# Fitting a minibinder to a nucleotidyltransferase domain protein

The surface this binder covers is mostly helical, mixes hydrophobic and polar side chains, and includes a loop near the C-terminus. It belongs to a polymerase beta nucleotidyltransferase domain-containing protein from Pseudonocardiales.

Target sequence: MAARRKLVTVTPAELRERLSMEPAAAALRLAVLHGSRARADAAEGSDWDIGVLADDSPDLPALSATLTEILGTDEVDVVDLSRTSALLRYRAARDGIPLLERSPAEFQRFQLEAVQFWCDTESVIRSAHDDVLAALG

The binder has 70 residues and three helices, and starts as: QRLSLLEELRRAFSRLARSIRSGSSSADEDVRAIYERMRERVRSSGAPASEEMREMVQFFLRVFFKLVPV

A model of the two together, with the target as the first chain:
């Protein structure tokens, strides 16, 4: 008998496609996959970390239910990016994979806003990569 | 002159990199100044979503995220 296989995991590209068809996502300006799954270093059973922006308060329970259905797991964490910490915004901007953008520049605008917020509230330079410094001269 | 936006930003980051390597204590202020200058250029362009501006911003973000590896 062949060993049982685990179910096929939804890819970020597949998640993008399916989320774009959902009524619960229609009001969003941006949806971003962040955390370990965006970095491609997720362990099995890691949460799906999703950050969102909307013109008004996003309906987080409805989005969570939708994402649970799409992903086949309740290990889903949906946050409103306009109300999260500077560190979370920064990491979502740095590592994130945009899943939905209302316009082509929404993620880039979010990235700039996250950098601005970081610059206003944190120490900007903690350490620098030697290879980046060498490449810049 | 039109080619200067991205090159100006690259030069600003190059100066910052040399300053960091030399042990300067002003790196945080210098990065903020680079960001503010970039933001002013985007705001004053009258075409905030232009392809040139998007490429400039993308370059800034790629460098910034490598300099601030949190």
């Amino acid at each position: 008998m062949a060993a049982r296989r685990k179910l096929v995991t939804v890819t970020p590209a597949e998640l993008r496609e399916r989320l774009s068809m959902e009524p619960a996502a229609a009001a969003l300006r941006l949806a971003v996959l962040h955390g370990s799954r965006a970095r491609a270093d997720a362990a099995e059973g890691s949460d799906w970390d999703i950050g969102v922006l909307a013109d008004d308060s996003p309906d987080l329970p409805a989005l969570s239910a939708t994402l649970t259905e799409i992903l086949g797991t309740d290990e889903v964490d949906v946050v409103d990016l306009s109300r999260t910490s500077a560190l979370l915004r920064y990491r979502a901007a740095r590592d994130g994979i945009p899943l939905l953008e209302r316009s082509p520049a929404e993620f880039q605008r979010f990235q700039l806003e996250a950098v601005q917020f970081w610059c206003d509230t944190e120490s900007v330079i903690r350490s620098a990569h030697d290879d980046v410094l060498a490449a810049l001269g | 002159q039109r080619l200067s936006l991205l090159e100006e930003l690259r030069r600003a980051f190059s100066r910052l990199a040399r300053s960091i390597r030399s042990g300067s204590s002003s790196a945080d202020e210098d990065v903020r100044a680079i960001y503010e200058r970039m933001r002013e250029r985007v705001r004053s362009s009258g075409a905030p979503a232009s392809e040139e501006m998007r490429e400039m911003v993308q370059f800034f973000l790629r460098v910034f995220f490598k300099l601030v590896p949190v």

All structures and binding effects described here are computed rather than measured. Each variant carries substitutions in the binder and is compared with the parent, the best design up to that point.

## Around target Tyr90 and Val115

In p.Ala27Phe/p.Phe64Tyr, the original alanine grazes target Ile125, while Phe64 lies against target Tyr90, Val115, Cys119 and Val124. The variant shows greatly reduced predicted binding and is dropped. No reliable binding mode emerges. An added hydroxyl may suit this largely nonpolar patch poorly, or the new ring at 27 may crowd the interface.

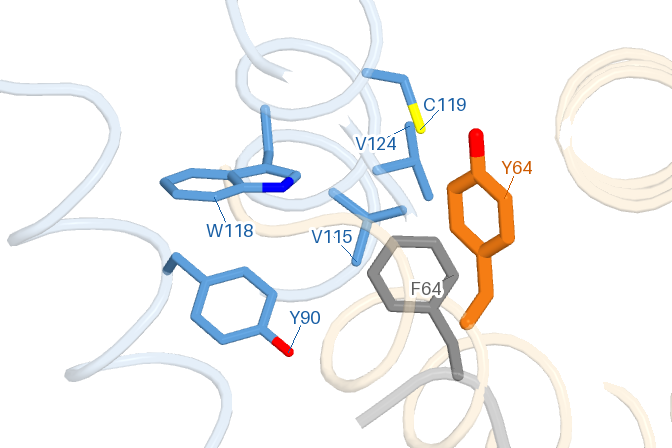
Overlay of p.Phe64Tyr on the parent pose, with the old side chain gray, the new one orange, and target residues including Tyr90 and Val115 blue. In every panel, a dashed line is a polar contact in that particular model; the text follows the consensus of the predictions, so the two can differ.

In p.Tyr35Ile/p.Arg54Gln/p.Val68Asn, Tyr35 initially hydrogen-bonds to target Gln116 and the Leu112 backbone, the Arg54 backbone bonds to target Gln108, and Val68 touches target Tyr90, Trp118 and Val124. The modelled complex appears more stable, and this variant becomes the parent. Ile35 keeps the tyrosine's packing against target Val115 and Gln116 without its hydrogen bonds, and Gln54 keeps the backbone bond. Asn68 adds a hydrogen bond to the target Val124 backbone. An amide plausibly suits that loop, although no substitution can be credited alone.

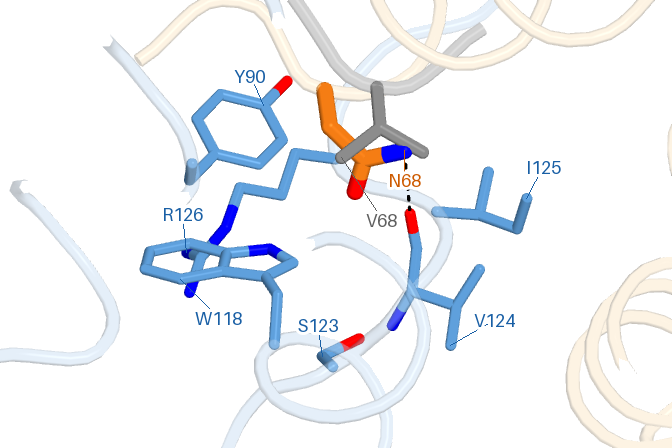
The p.Val68Asn substitution beside target Tyr90, Trp118 and Val124.

The p.Gln54Leu/p.Gln58Arg/p.Phe64Leu variant replaces glutamines bonded to target Gln108 and Gln111, and the ring against target Tyr90 and Trp118. It is predicted to bind far less tightly and is set aside. Its placement is uncertain, but leucine may fill the aromatic patch incompletely.

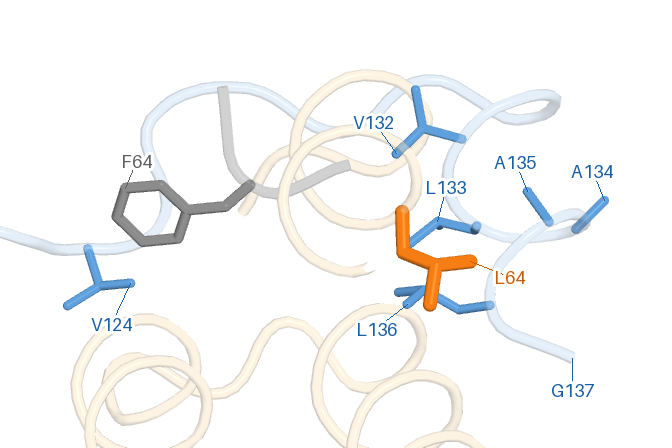
Overlay of p.Phe64Leu on the parent pose, with target Val124, Val132 and Leu136.

With p.Arg39Val/p.Phe65Tyr/p.Leu67Gln, the affected contacts are Arg39 with target Leu112 and Gln116, Phe65 with target Tyr90, Ala93, Arg94 and Val115, and Leu67 with target Ile125 and Val132. The combination seems to diminish predicted affinity sharply, so the parent stays. The new contacts cannot be trusted; added polarity at 65 and 67 is one possible cause of the loss.

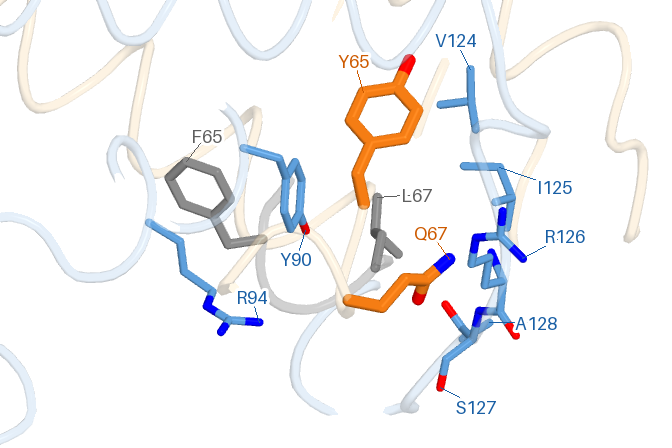
Overlay of p.Phe65Tyr/p.Leu67Gln on the parent pose, with target Tyr90, Arg94 and Ile125.

In p.Phe59Val/p.Lys66Tyr, the outgoing residues rest on target Ala135 and Val132, respectively. The variant shows reduced predicted binding and is not kept. Val59 makes no lasting contact, Tyr66 only brushes target Val132, and binder Phe13 and Leu16 leave target Leu136. This lost packing probably outweighs a new salt bridge from binder Arg32 to target Asp120.

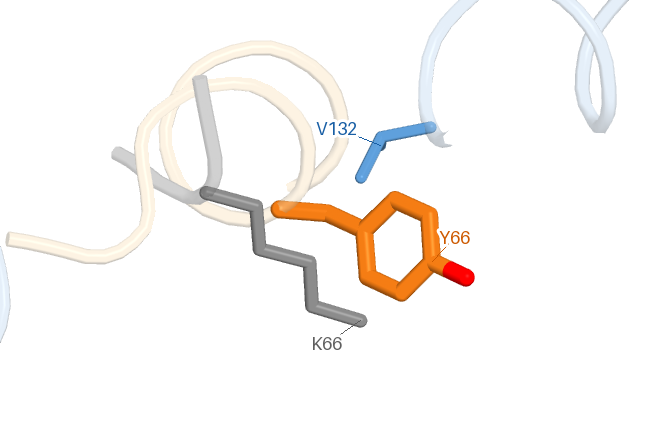
The p.Lys66Tyr substitution beside target Val132.

The pair p.Glu36His/p.Phe65Leu changes a glutamate skimming target Gln116 and the ring lying against target Tyr90 and Arg94. The computed complex appears much less stable, and the parent stands. No clear geometry results, though leucine's lack of a broad, flat face could matter here.

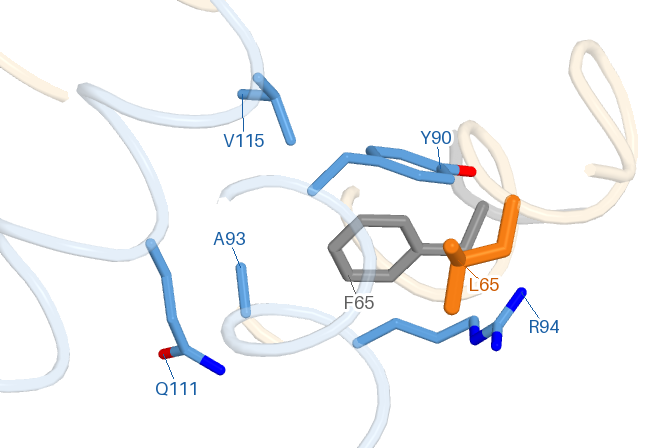
The p.Phe65Leu substitution with target Tyr90, Ala93, Arg94 and Val115.

## From target Gln108 through the loop to Leu136

In p.Asp28Leu/p.Val42Ile, Asp28 starts against target Val124, and Val42 against target Gln108, Arg109 and Leu112. The variant is predicted to bind more tightly and becomes the parent. Leu28 meets target Cys119, Ser123 and Ile125, while Ile42 retains its neighbors and hydrogen-bonds through its backbone to target Arg109. Binder Arg32 also pairs with target Asp120. Both substitutions add nonpolar surface, and leucine may avoid the cost of stripping water from a carboxylate.

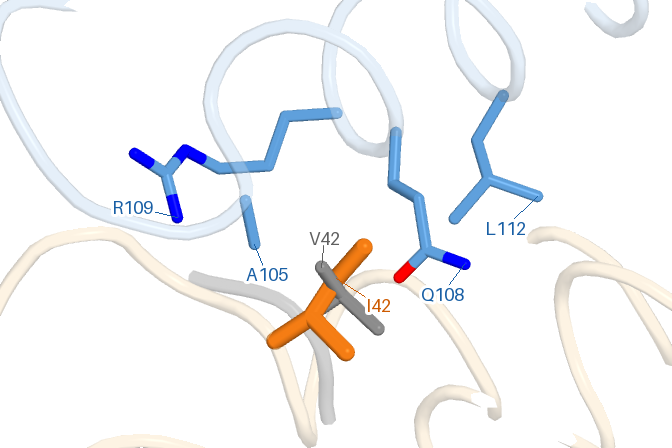
The p.Val42Ile substitution with target Gln108, Arg109 and Leu112.

The p.Ile20Thr/p.Ser44Asn variant alters an isoleucine touching target Ile125, Ser127 and Leu133, and a serine touching target Arg109. The pair seems to diminish computed affinity greatly and is discarded. No dependable complex forms in the prediction; the smaller, polar threonine may cover those hydrophobic neighbors poorly.

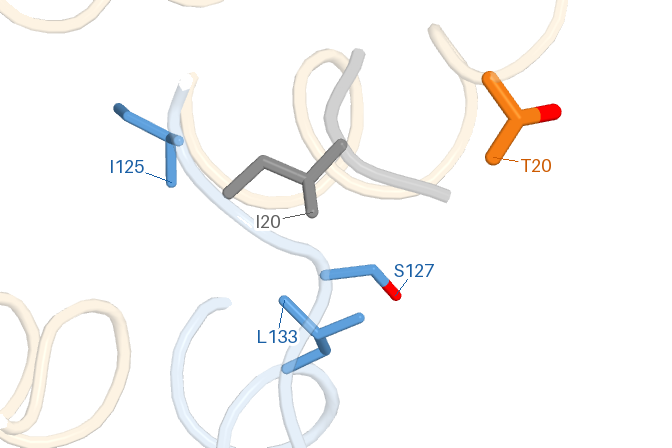
Overlay of p.Ile20Thr on the parent pose, with target Ile125, Ser127 and Leu133.

In p.Phe13Tyr/p.Val57Ala/p.Phe60Met, Phe13 and, marginally, Phe60 contact target Leu136, while Val57 sits against target Gln108 and Leu112. The variant shows far weaker predicted binding, leaving the parent in place. Its position is unresolved, so lost bulk at 57 and added polarity at 13 are only candidate causes.

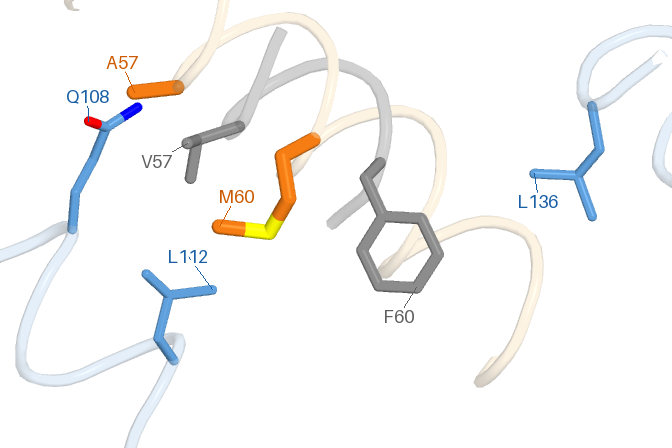
Overlay of p.Val57Ala/p.Phe60Met on the parent pose, with target Gln108, Leu112 and Leu136.

The pair p.Ile20Leu/p.Arg32Glu reshapes the side chain beside target Ile125 and Leu133 and reverses the charge paired with target Asp120. The modelled complex appears far less stable, and the variant is dropped. Its geometry is unreliable, but repulsion between binder Glu32 and target Asp120 is a reasonable suspicion.

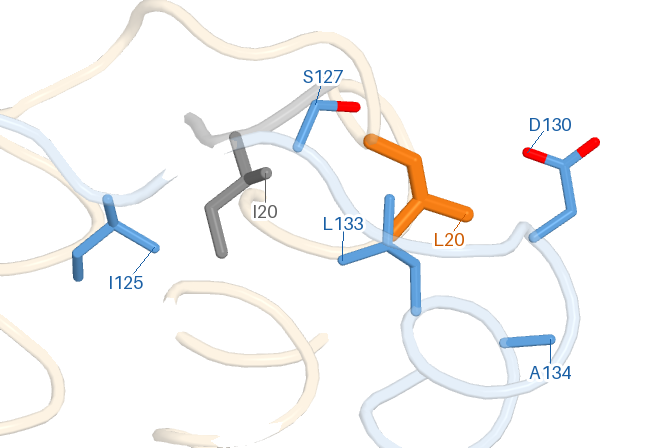
Overlay of p.Ile20Leu on the parent pose, with target Ile125, Ser127 and Leu133.

## Target Leu112 and its neighbors

In p.Arg39Tyr/p.Asn68Val, the arginine covers target Leu112, forms a salt bridge with target Glu113 and hydrogen-bonds to target Gln116; the Asn68 backbone bonds to target Tyr90. The variant is predicted to bind much less tightly and is rejected. Tyr39 touches target Leu112 and bonds to the Glu113 backbone, and Val68 keeps its backbone bond. However, the binder shifts and helix 1 loses packing against target Leu136, suggesting a cost beyond the missing salt bridge.

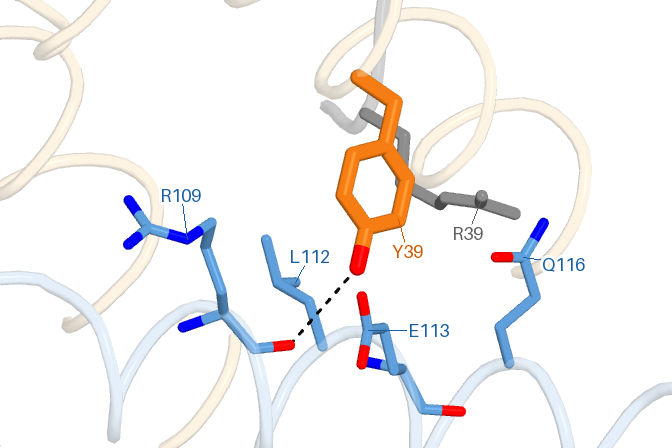
The p.Arg39Tyr substitution near target Leu112, Glu113 and Gln116, with the parent laid onto the new pose.

The p.Phe13Leu/p.Arg39Met/p.Leu67Pro variant changes that same arginine, the ring on target Leu136, and a leucine against target Ala128 and Val132. It seems to diminish predicted affinity severely and is not retained. No convincing arrangement emerges. Proline may distort the end of helix 3, and methionine cannot form a salt bridge.

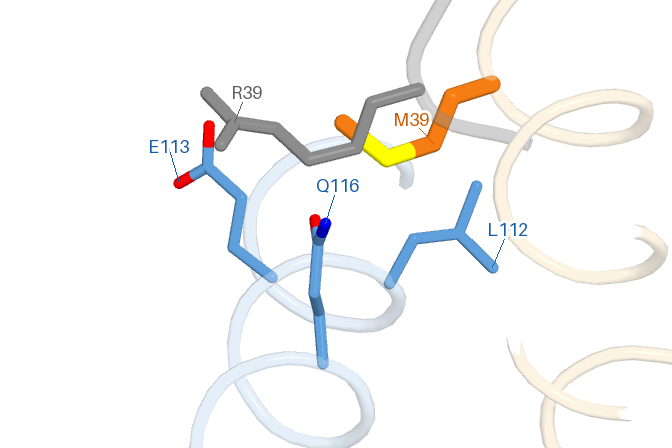
The p.Arg39Met substitution with target Leu112, Glu113 and Gln116.

In p.Leu28Val/p.Arg32Gln/p.Val57Ser, Leu28 begins against target Cys119, Ser123 and Ile125, Arg32 pairs with target Asp120, and Val57 touches target Gln108 and Leu112. The variant shows greatly reduced computed binding, so the parent remains. With its placement in doubt, the possible costs of shorter side chains and lost charge cannot be separated.

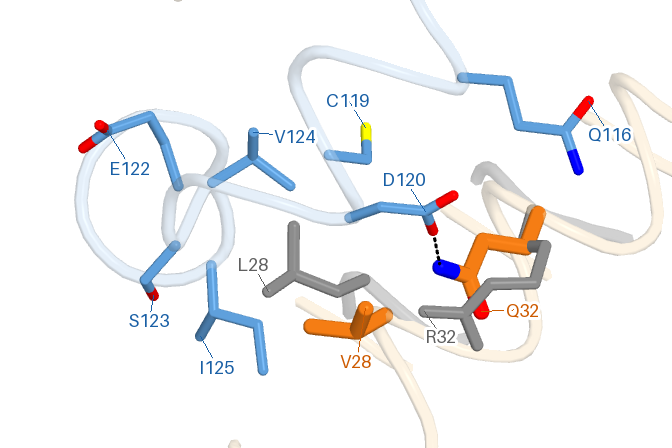
The p.Leu28Val/p.Arg32Gln substitutions with target Cys119, Asp120 and Ile125.

The pair p.Ile42Asp/p.Leu61Asn replaces side chains that both contact target Leu112. The predicted complex appears much less stable, and neither change is kept. The binder has no well-defined position, perhaps because strongly hydrated side chains make poor partners for leucine.

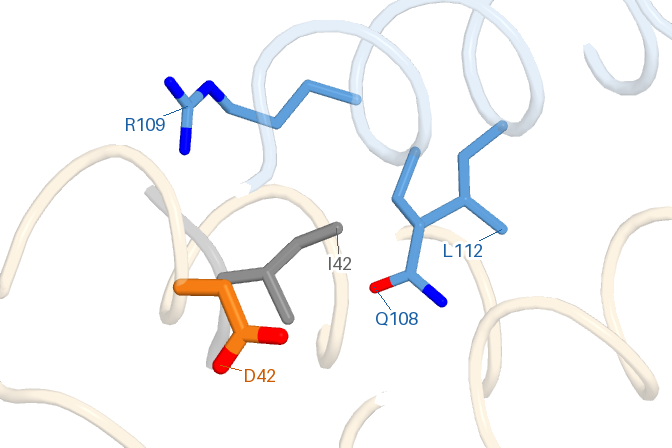
Overlay of p.Ile42Asp on the parent pose, with target Gln108, Arg109 and Leu112.

## The target helix from Leu87 to Arg94

In p.Phe65Asn/p.Val70Glu, Phe65 initially spans target Tyr90, Ala93, Arg94 and Val115, and Val70 meets target Leu87, Tyr90 and Trp118. The variant is expected to bind far less tightly and is dropped. Its contacts are uncertain, but an amide and a carboxylate probably mismatch this largely hydrophobic surface.

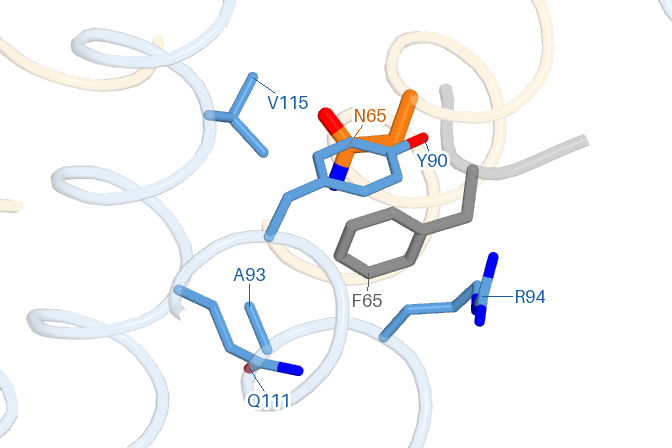
Overlay of p.Phe65Asn on the parent pose, with target Tyr90, Arg94 and Val115.

The p.Val57Gln/p.Phe65Tyr variant changes the same ring and the valine against target Gln108 and Leu112. It seems to diminish modelled affinity steeply, and the parent holds. Again no trustworthy structure results. The tyrosine hydroxyl may lack room or a partner, though glutamine could also be responsible.

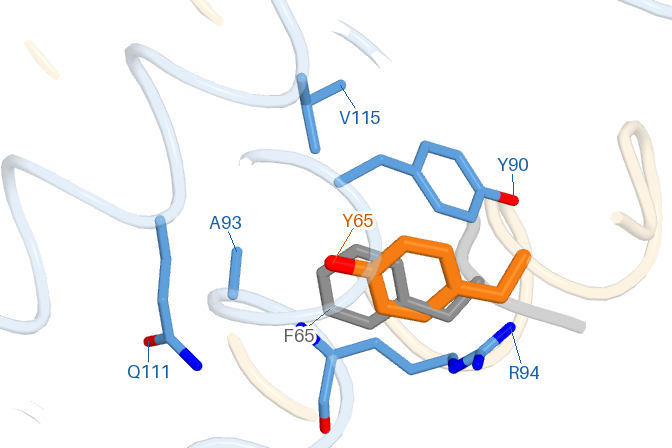
The p.Phe65Tyr substitution with target Tyr90, Ala93 and Val115.

## Binder helix 2 opposite target Glu113 and Gln116

In p.Val31Ala/p.Glu36Arg, Val31 rests on target Ile125 and Glu36 hardly reaches target Gln116. The variant shows improved predicted binding and becomes the parent. Ala31 and Arg36 only graze those same partners, so their contacts do not explain the gain. Elsewhere, binder Arg32, Leu61 and Asn68 gain packing against target Cys119, Val115 and Tyr90, respectively, while binder Arg39 loses its salt bridge. The helices may simply settle more favorably.

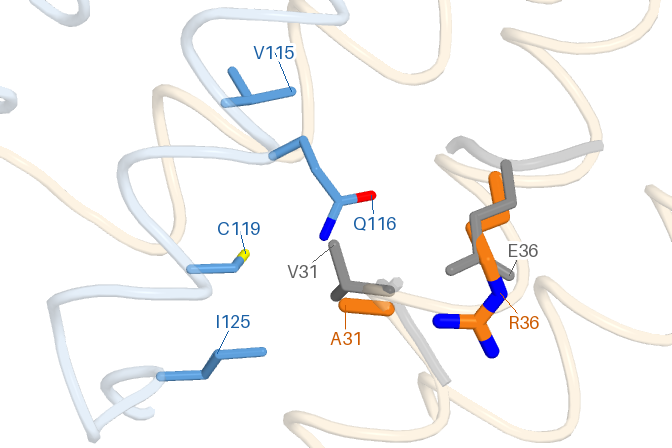
The p.Val31Ala/p.Glu36Arg substitutions with target Gln116, Cys119 and Ile125.

Of the residues replaced in p.Glu29Pro/p.Arg39Val/p.Met53Phe, only Arg39 consistently touches the target, at Leu112 and Glu113. The computed complex appears less stable, so the parent is retained. Val39 meets target Leu112 and Gln116, and binder Arg43 pairs with target Glu113, but binder Ile20, Ser44 and Asn68 lose some packing. Either the shorter side chain at 39 or a proline within helix 2 could contribute.

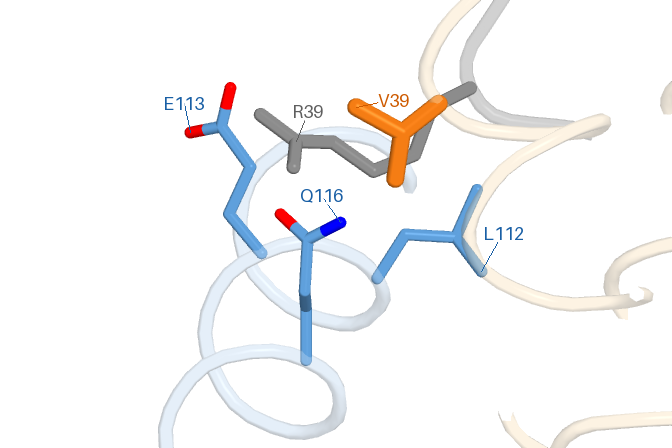
The p.Arg39Val substitution with target Leu112, Glu113 and Gln116.

In p.Ser4Ala/p.Arg39Val/p.Val57Ala, Ser4 has no regular target partner, whereas Arg39 and Val57 both touch target Leu112. The variant is predicted to bind far less tightly and is discarded. Val39 and Ala57 keep the same neighbors, yet binder Phe13 and Leu16 leave target Leu136, and binder Ile20 leaves target Ile125. The preceding variant also carries Val39 and suffers less, which points toward Ala57 without isolating it.

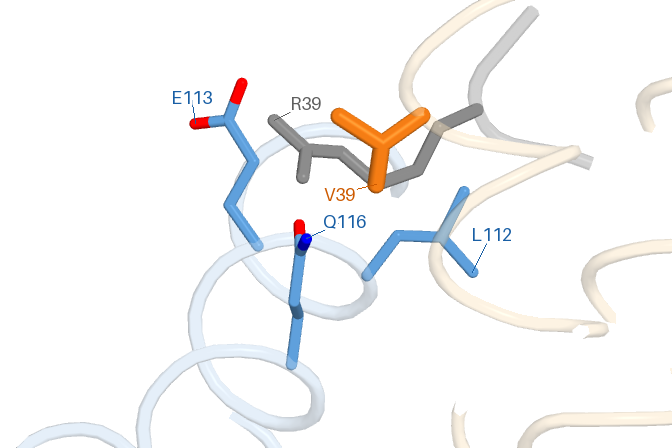
Target Leu112, Glu113 and Gln116 around p.Arg39Val.

## The interface as a whole

The best design overall is p.Asp28Leu/p.Val31Ala/p.Tyr35Ile/p.Glu36Arg/p.Val42Ile/p.Arg54Gln/p.Val68Asn. Its predicted binding is far better than that of the starting design, and its interface is modelled with confidence.

Final sequence: QRLSLLEELRRAFSRLARSIRSGSSSALEDARAIIRRMRERIRSSGAPASEEMQEMVQFFLRVFFKLNPV

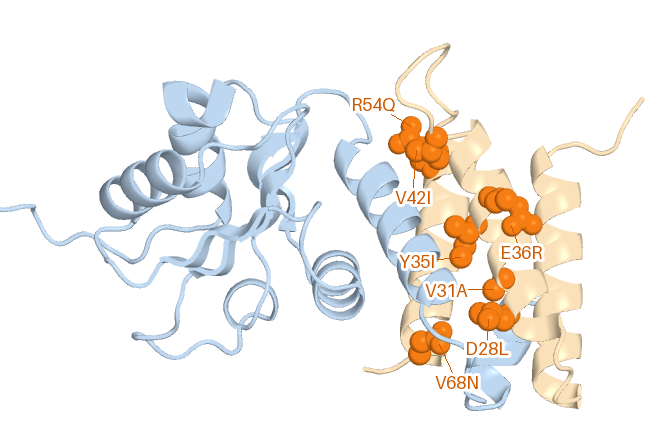
The final complex, with the target pale blue, the binder pale orange, and side chains that differ from the start as orange spheres.

Because substitutions always come in groups, preferences at single positions are inferences. The predictions favor phenylalanine at binder positions 64 and 65, against target Tyr90 and Val115, supported by Val70 and Asn68. They favor branched hydrophobic side chains at binder positions 28, 35, 42, 57 and 61, along the target stretch from Gln108 to Ile125. Binder Phe13, Leu16, Ile20 and Leu67 supply nonpolar cover for target Ile125, Val132, Leu133 and Leu136. Arginine appears preferred at binder positions 32 and 39, near target Asp120 and Glu113.

The predictions disfavor making these hydrophobic positions polar, trimming binder Val57, reversing the charge at 32, or putting proline in the helices. At binder positions 64 and 65, even tyrosine and leucine occur only in variants with much weaker predicted binding, so both phenylalanines are worth preserving.